A lone arginine, on a strand of otherwise largely nonpolar residues, marks the site on a DUF3846 domain-containing protein that is addressed here by a 91-residue minibinder. All structures and effects are computed predictions, and none has been confirmed by experiment.

Target: MAALEYVTLTGRIGALVVDYVDADTHPDEQIVSGFCDIFPRRPAGEILWADVTPRRGLALAPFRTRFDVSLGGELVTIVGGPVEILACNDALPIDELIYDLVFSQVRYDKRDQYIAPFAIRTLDTTGTIDLADPTLERLKPLANLKPLPTK

Starting binder: PSPVEEALAEVRRSDPSIVAREGGRFLVRPVVTVEVLRRDRARVLAAVVEEMRRLLLEELGVNINWDEVDAERLPGDRVRLTIRPPNRLAN

The predicted pose of the binder on its target:
């Protein structure tokens, strides 16, 4: 019997922004901030009818996450919790579930930094995906995605 | 007022809340029921789930990126949507 699966996304800002050649310096961990906006690559307003018991209709939405200075620049939800996203598996009526990741307002080591957008695949994935893992398959992002508006 | 604006007002009026919490698991009250023309369904649902994601994340600390949706066909080419956050207490 299929069940819904999710994965936790992790990733420290310092491992995402640049090469760590300056690791021997004293980066100012008090000056760490930035957003990661997570966009499910699905039509807006789509209902995914999951083949679970009882059958469930699911609606995904993009959402904002952030890097937390008190956790070494680790990726967290806006309220500081673990970032969990729905993973694709046999419970879903789709062959893949891709997420586009867009970074904005990234500050690290007292400077504005750039993290290029990329996408990730979640097919039959459980546990954790580390965004900074050098073996992670980074997919080409959708063009023209913009950061979510600041409220 | 547009159907999107009406649905968003309903989301805000319903003021979602956690009914029970046990160890990091939660049960959240169903938040929104709206009736729309079928042609407006996707646009309204997209707007509602985005607003619910904001409320759930900012006010309740729910960290799952999906909502449960029931959709019921109504006479007059309308659809009744019931949108609720996930229920983790029941798996």
């Amino acid at each position: 019997m299929a069940a819904l699966e999710y994965v936790t996304l992790t990733g420290r800002i310092g491992a995402l922004v640049v090469d760590y050649v300056d690791a021997d310096t004293h980066p100012d961990e008090q000056i760490v901030s930035g957003f990661c906006d997570i966009f499910p690559r699905r039509p807006a307003g789509e209902i995914l009818w999951a083949d679970v018991t009882p059958r469930r209709g699911l609606a995904l939405a993009p959402f904002r996450t952030r890097f937390d200075v008190s956790l070494g620049g680790e990726l967290v939800t806006i309220v500081g919790g673990p970032v969990e996203i729905l993973a694709c598996n046999d419970a879903l009526p789709i062959d893949e579930l891709i997420y586009d990741l867009v970074f904005s307002q990234v500050r690290y080591d007292k400077r504005d930094q750039y993290i290029a957008p990329f996408a990730i695949r979640t097919l039959d994935t459980t546990g954790t995906i580390d965004l900074a893992d050098p073996t992670l398959e980074r997919l080409k992002p959708l063009a023209n995605l913009k950061p979510l508006p600041t409220k | 007022p547009s159907p999107v604006e009406e649905a968003l007002a309903e989301v805000r009026r319903s003021d979602p809340s956690i009914v029970a919490r046990e160890g990091g698991r939660f049960l959240v009250r169903p938040v929104v029921t709206v009736e729309v023309l079928r042609r407006d369904r996707a646009r309204v649902l997209a707007a509602v789930v985005e607003e619910m994601r904001r409320l759930l994340l900012e006010e309740l600390g729910v960290n799952i990126n999906w909502d449960e949706v029931d959709a019921e066909r109504l006479p007059g080419d309308r659809v009744r949507l019931t949108i609720r956050p996930p229920n983790r207490l029941a798996n």

Binder strand 4 pairs with the backbone of target G57–A61, while helix 2 lies over the target loops at A44–I47 and A61–P62. Mutations always refer to the binder, and each step is compared with the working design, the best so far.

## Step 1

R41L/V49I alters helix 2, where R41 hydrogen-bonds to the backbone of target G45 and V49 rests on target A61. The variant is predicted to bind far worse and is dropped. L41 meets target I47, but I49 only grazes A61, and the binder shifts, losing its packing on target A44 and G45. Either mutation could be unseating the helix.

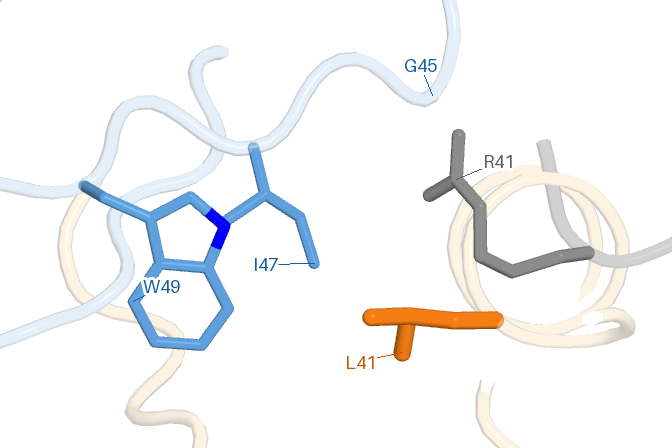
R41L near target G45, I47 and W49, with the old side chain gray, the new one orange and target residues blue. In every panel, a dashed line is a polar contact in that particular model; the text follows the consensus of the predictions, so the two can differ.

## Step 2

R53K/N65D replaces R53, which lies against target A61 and F63, and N65, which hydrogen-bonds to target A61, L86 and Y99. The model indicates severely impaired binding, and the pair is discarded. No reliable placement emerges. Aspartate lacks asparagine's side-chain hydrogen-bond donor and brings negative charge near target E84, a plausible cause, though K53 may contribute.

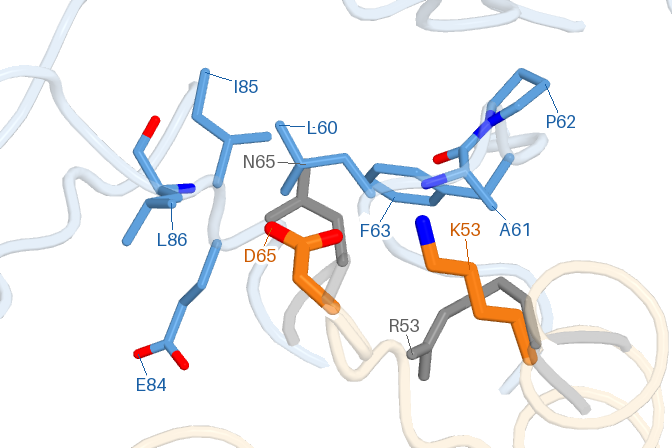
N65D and R53K laid onto the earlier pose, near target A61, F63, E84 and L86.

## Step 3

W66H changes a strand 4 tryptophan that contacts target L4, L58, L60 and L86. Tighter binding is predicted, and the variant becomes the working design. H66 retains L60 and L86, and both touches and hydrogen-bonds to target Y6. A smaller, polar ring apparently suits this hydrophobic patch because a tyrosine hydroxyl borders it.

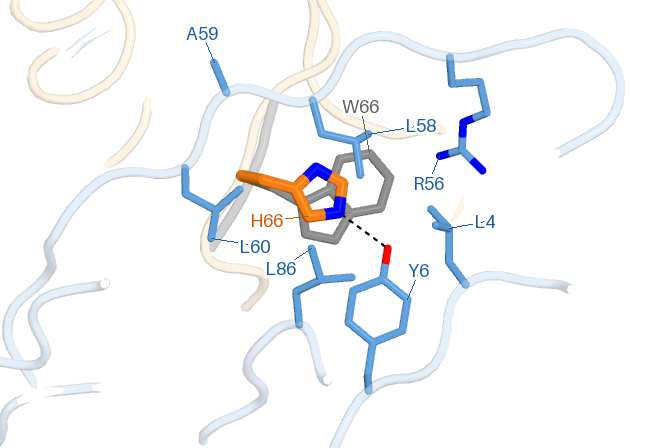
W66H among target L4, Y6, L58, L60 and L86.

## Step 4

D67H/E68H affects D67, whose backbone pairs with target A59, and E68, which forms a salt bridge with target R56. Predicted binding is greatly diminished, so neither is kept. The backbone pairing survives and H68 hydrogen-bonds to R56, but binder N63 loses its hydrogen bonds to target P82 and E84. The lost charge pair may matter, but its effect is not isolated.

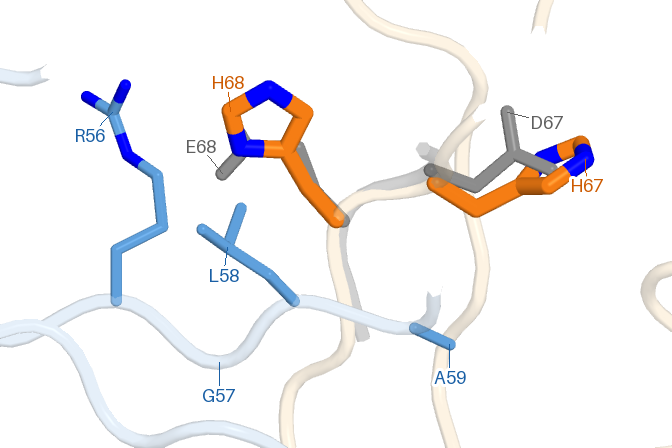
E68H and D67H beside target R56, G57, L58 and A59.

## Step 5

In L45M/R53N, the outgoing leucine covers target G45, I47 and A59, while the arginine now only brushes target A61–F63. The variant is expected to bind far worse and is set aside. M45 misses A59, N53 scarcely reaches A61, and the binder moves. Leucine's branched shape may seat the helix better than flexible methionine does.

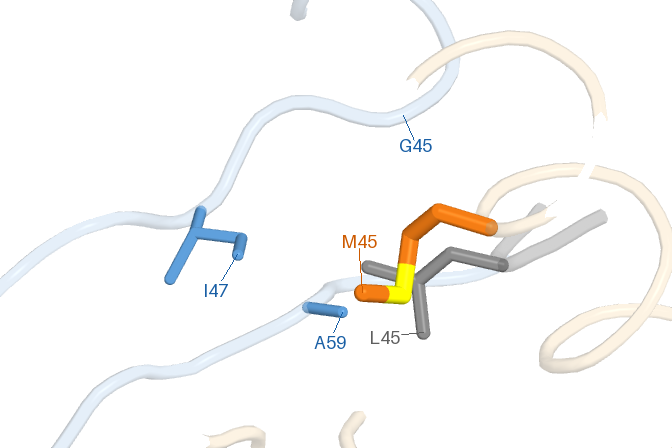
L45M against target G45, I47 and A59.

## Step 6

R41F/L45N removes R41's hydrogen bond to target G45 and the leucine over target I47 and A59. Modelled binding is severely impaired, and the working design stands. The binder cannot be placed with confidence. A polar amide probably fits this nonpolar surface poorly, although F41 could share responsibility.

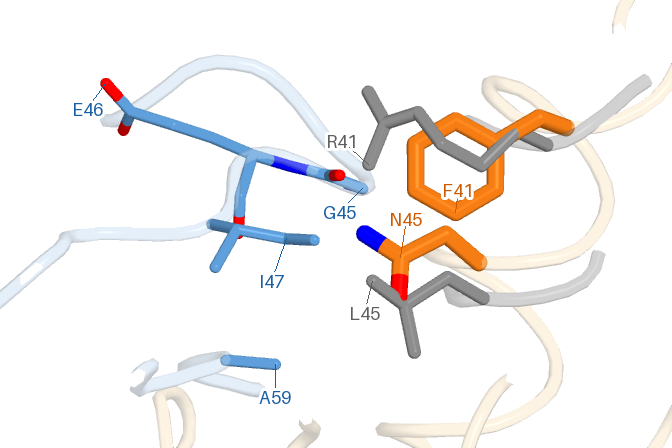
L45N and R41F laid onto the earlier pose, near target G45, I47 and A59.

## Step 7

N63V/D67F replaces the loop asparagine that hydrogen-bonds to target P82 and E84, along with the aspartate paired to target A59. The binder is predicted to hold more tightly, and both mutations are carried forward. V63 settles on target T77 and V79, F67 keeps the backbone pairing, and binder R53 and N65 gain hydrogen bonds to the backbones of target P62 and E84, respectively. The new nonpolar contact is a likely benefit, though the two mutations cannot be separated.

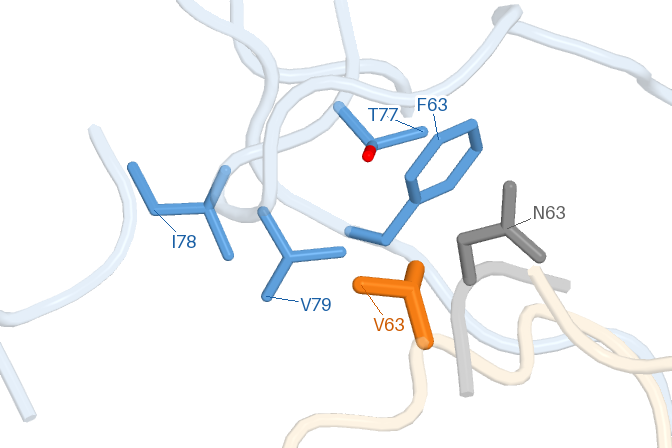
N63V near target F63, T77 and V79, with the old binder laid onto the new pose.

## Step 8

A46R/V63W enlarges A46, which touches target A44, and V63, which sits on target T77 and V79. Computed binding is sharply diminished, and the variant is rejected. Its position on the target is uncertain. Tryptophan may overfill the space that valine occupies, or the added charge at 46 may interfere.

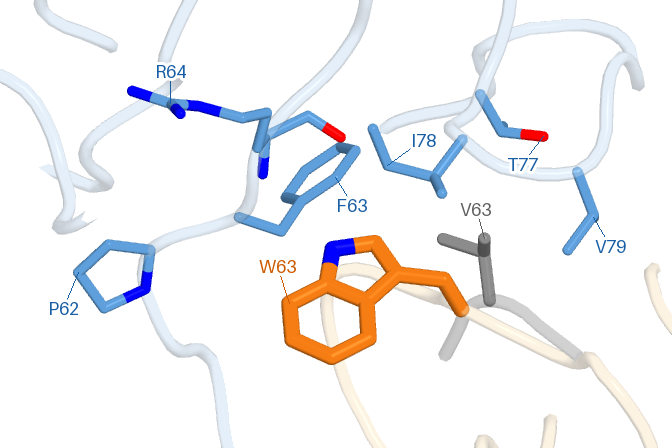
V63W near target F63, T77, I78 and V79.

## Step 9

P30Q/R41L changes a loop proline with no persistent target contact and R41, which now lies on target I47. The variant is predicted to bind better and becomes the working design. Q30 also stays clear of the target, and L41 only skims target G45 and I47, so the contacts do not explain the gain. The loss in step 1 may therefore reflect V49I or the earlier background.

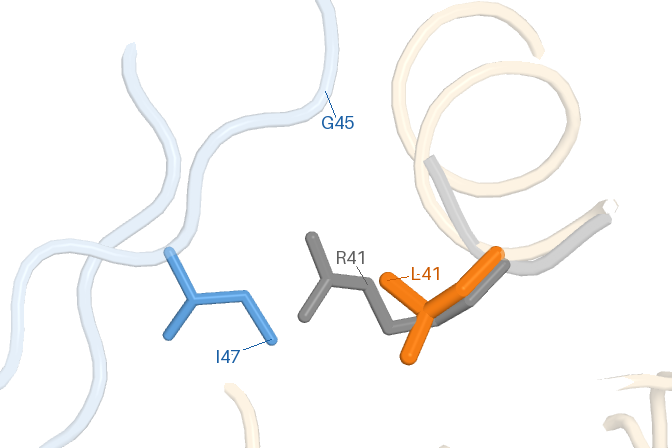
R41L beside target G45 and I47.

## Step 10

R25K alters a strand 2 arginine in faint contact with target E84. The model shows essentially unaltered binding, and R25 stays. K25 forms a salt bridge with E84, but such a peripheral charge pair may barely repay the cost of displacing water.

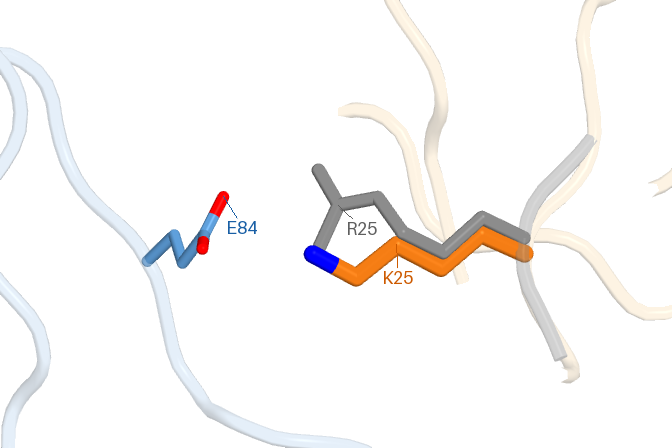
R25K beside target E84.

## Step 11

A46Q/H66W replaces the alanine on target A44 and the histidine hydrogen-bonded to target Y6. Looser binding is predicted, and both are dropped. Q46 still touches A44, and W66 contacts target Y6 and L60 without the hydrogen bond. This agrees with the preference for histidine in step 3, although Q46 may add to the loss.

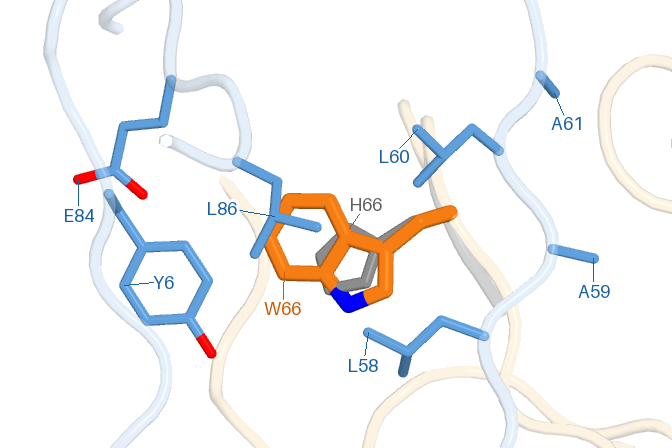
H66W among target Y6, L58, L60 and L86.

## Step 12

R53Q/R88P removes two arginines: R53 bonds to the backbone of target P62 and touches F63, while R88 contacts target Y6 and pairs with E84. Predicted binding is preserved, and the working design is unchanged. Q53 maintains the P62 hydrogen bond, whereas P88 has no lasting contact. R88's salt bridge thus appears dispensable.

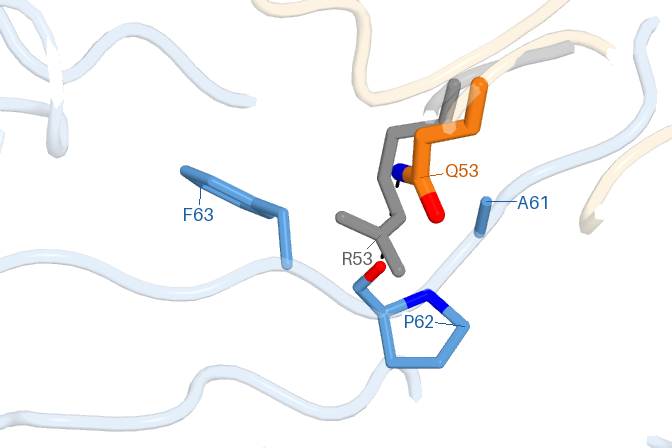
R53Q near target A61, P62 and F63.

## Step 13

L41K/A42Q changes L41, in light contact with target G45 and I47, and A42, which rests on G45. The variant is expected to bind about equally and is not adopted. Q42 adds a hydrogen bond to the backbone of target A44, but K41 disengages and binder L45 loses target A59. These small effects may cancel.

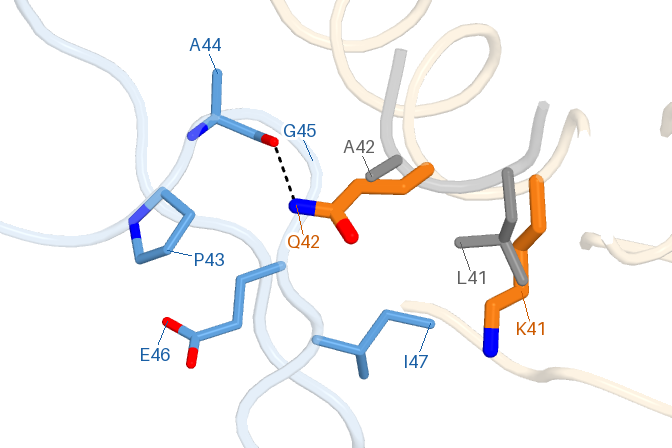
A42Q and L41K along target P43–I47.

## Step 14

L41I/L45F exchanges the lightly engaged L41 and the leucine spanning target G45, I47 and A59. The model reports severely impaired binding, so both leucines remain. No dependable complex is obtained. Since position 41 tolerates lysine in step 13, the bulky ring at 45 is the likelier cause.

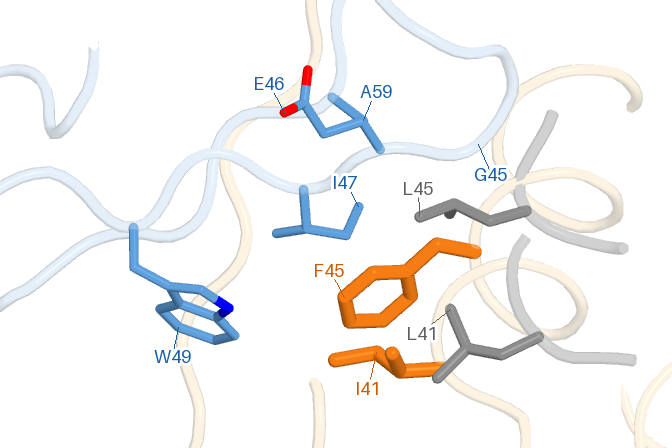
L45F and L41I near target G45, I47, W49 and A59.

## Step 15

R25L/F67L replaces R25, which grazes target E84, and F67, backbone-paired with target A59. The binder is predicted to hold more loosely, and the pair is discarded. L25 makes no stable contact. L67 retains the pairing, but binder L45 loses A59 and H66 loses its hydrogen bond to target Y6. Phenylalanine may help position these residues indirectly, though R25L could also contribute.

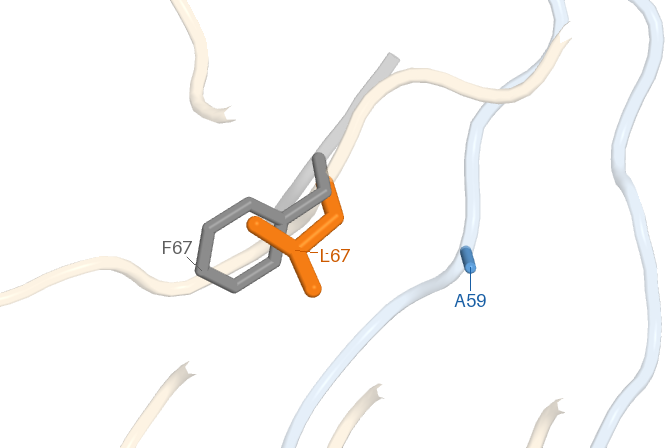
F67L beside target A59.

## Step 16

A46W/E68H changes the alanine on target A44 and the glutamate salt-bridged to target R56. Computed binding is about the same, and the working design is retained. W46 still meets A44, and H68 hydrogen-bonds to R56. Position 46 thus seems to accept bulk, and the salt bridge looks replaceable in this background, hinting that D67H contributes to the loss in step 4.

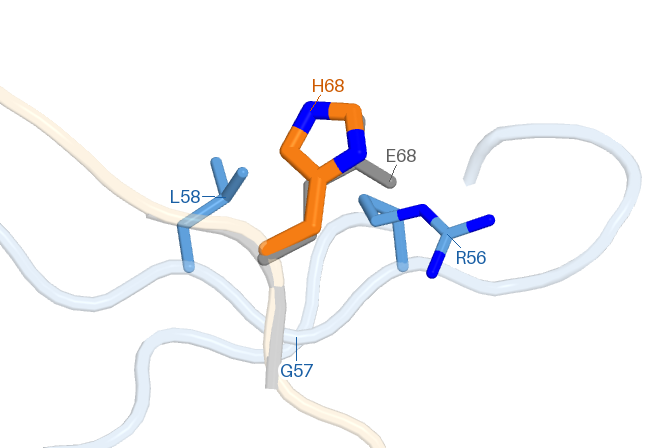
E68H beside target R56, G57 and L58.

## Final design and site preferences

The best design, from step 9, carries P30Q/R41L/N63V/W66H/D67F. It is predicted to bind far better than the starting binder, with a confidently modelled interface.

Final binder: PSPVEEALAEVRRSDPSIVAREGGRFLVRQVVTVEVLRRDLARVLAAVVEEMRRLLLEELGVVINHFEVDAERLPGDRVRLTIRPPNRLAN

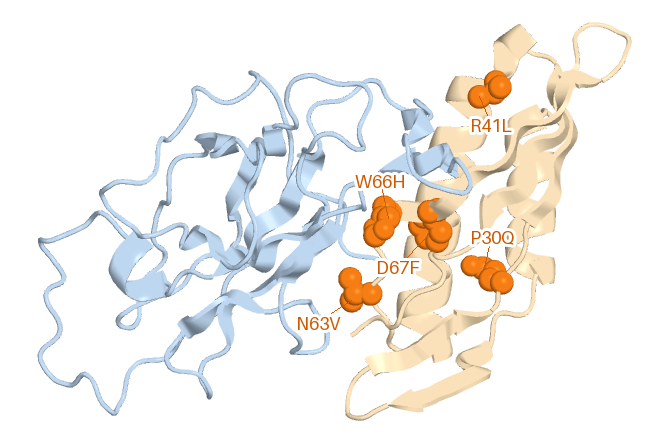
The final complex, with the target pale blue, the binder pale orange and side chains that differ from the start as orange spheres.

The predictions favor an interface built on backbone pairing of binder residues 65, 67 and 69 with target A61, A59 and G57. Around it, they favor leucine at binder position 45 over target I47 and A59, a compact hydrophobe at 63 on target T77 and V79, and histidine at 66 to hydrogen-bond with target Y6. Asparagine at 65 and phenylalanine at 67 are also worth keeping. At 53 and 68, side chains that can hydrogen-bond to target P62 and R56 appear sufficient, and salt bridges to target E84 add little.

The predictions argue against tryptophan at 66 and, less certainly because these mutations come only in pairs, against replacing L45, enlarging V49 or V63, or placing an acid at 65.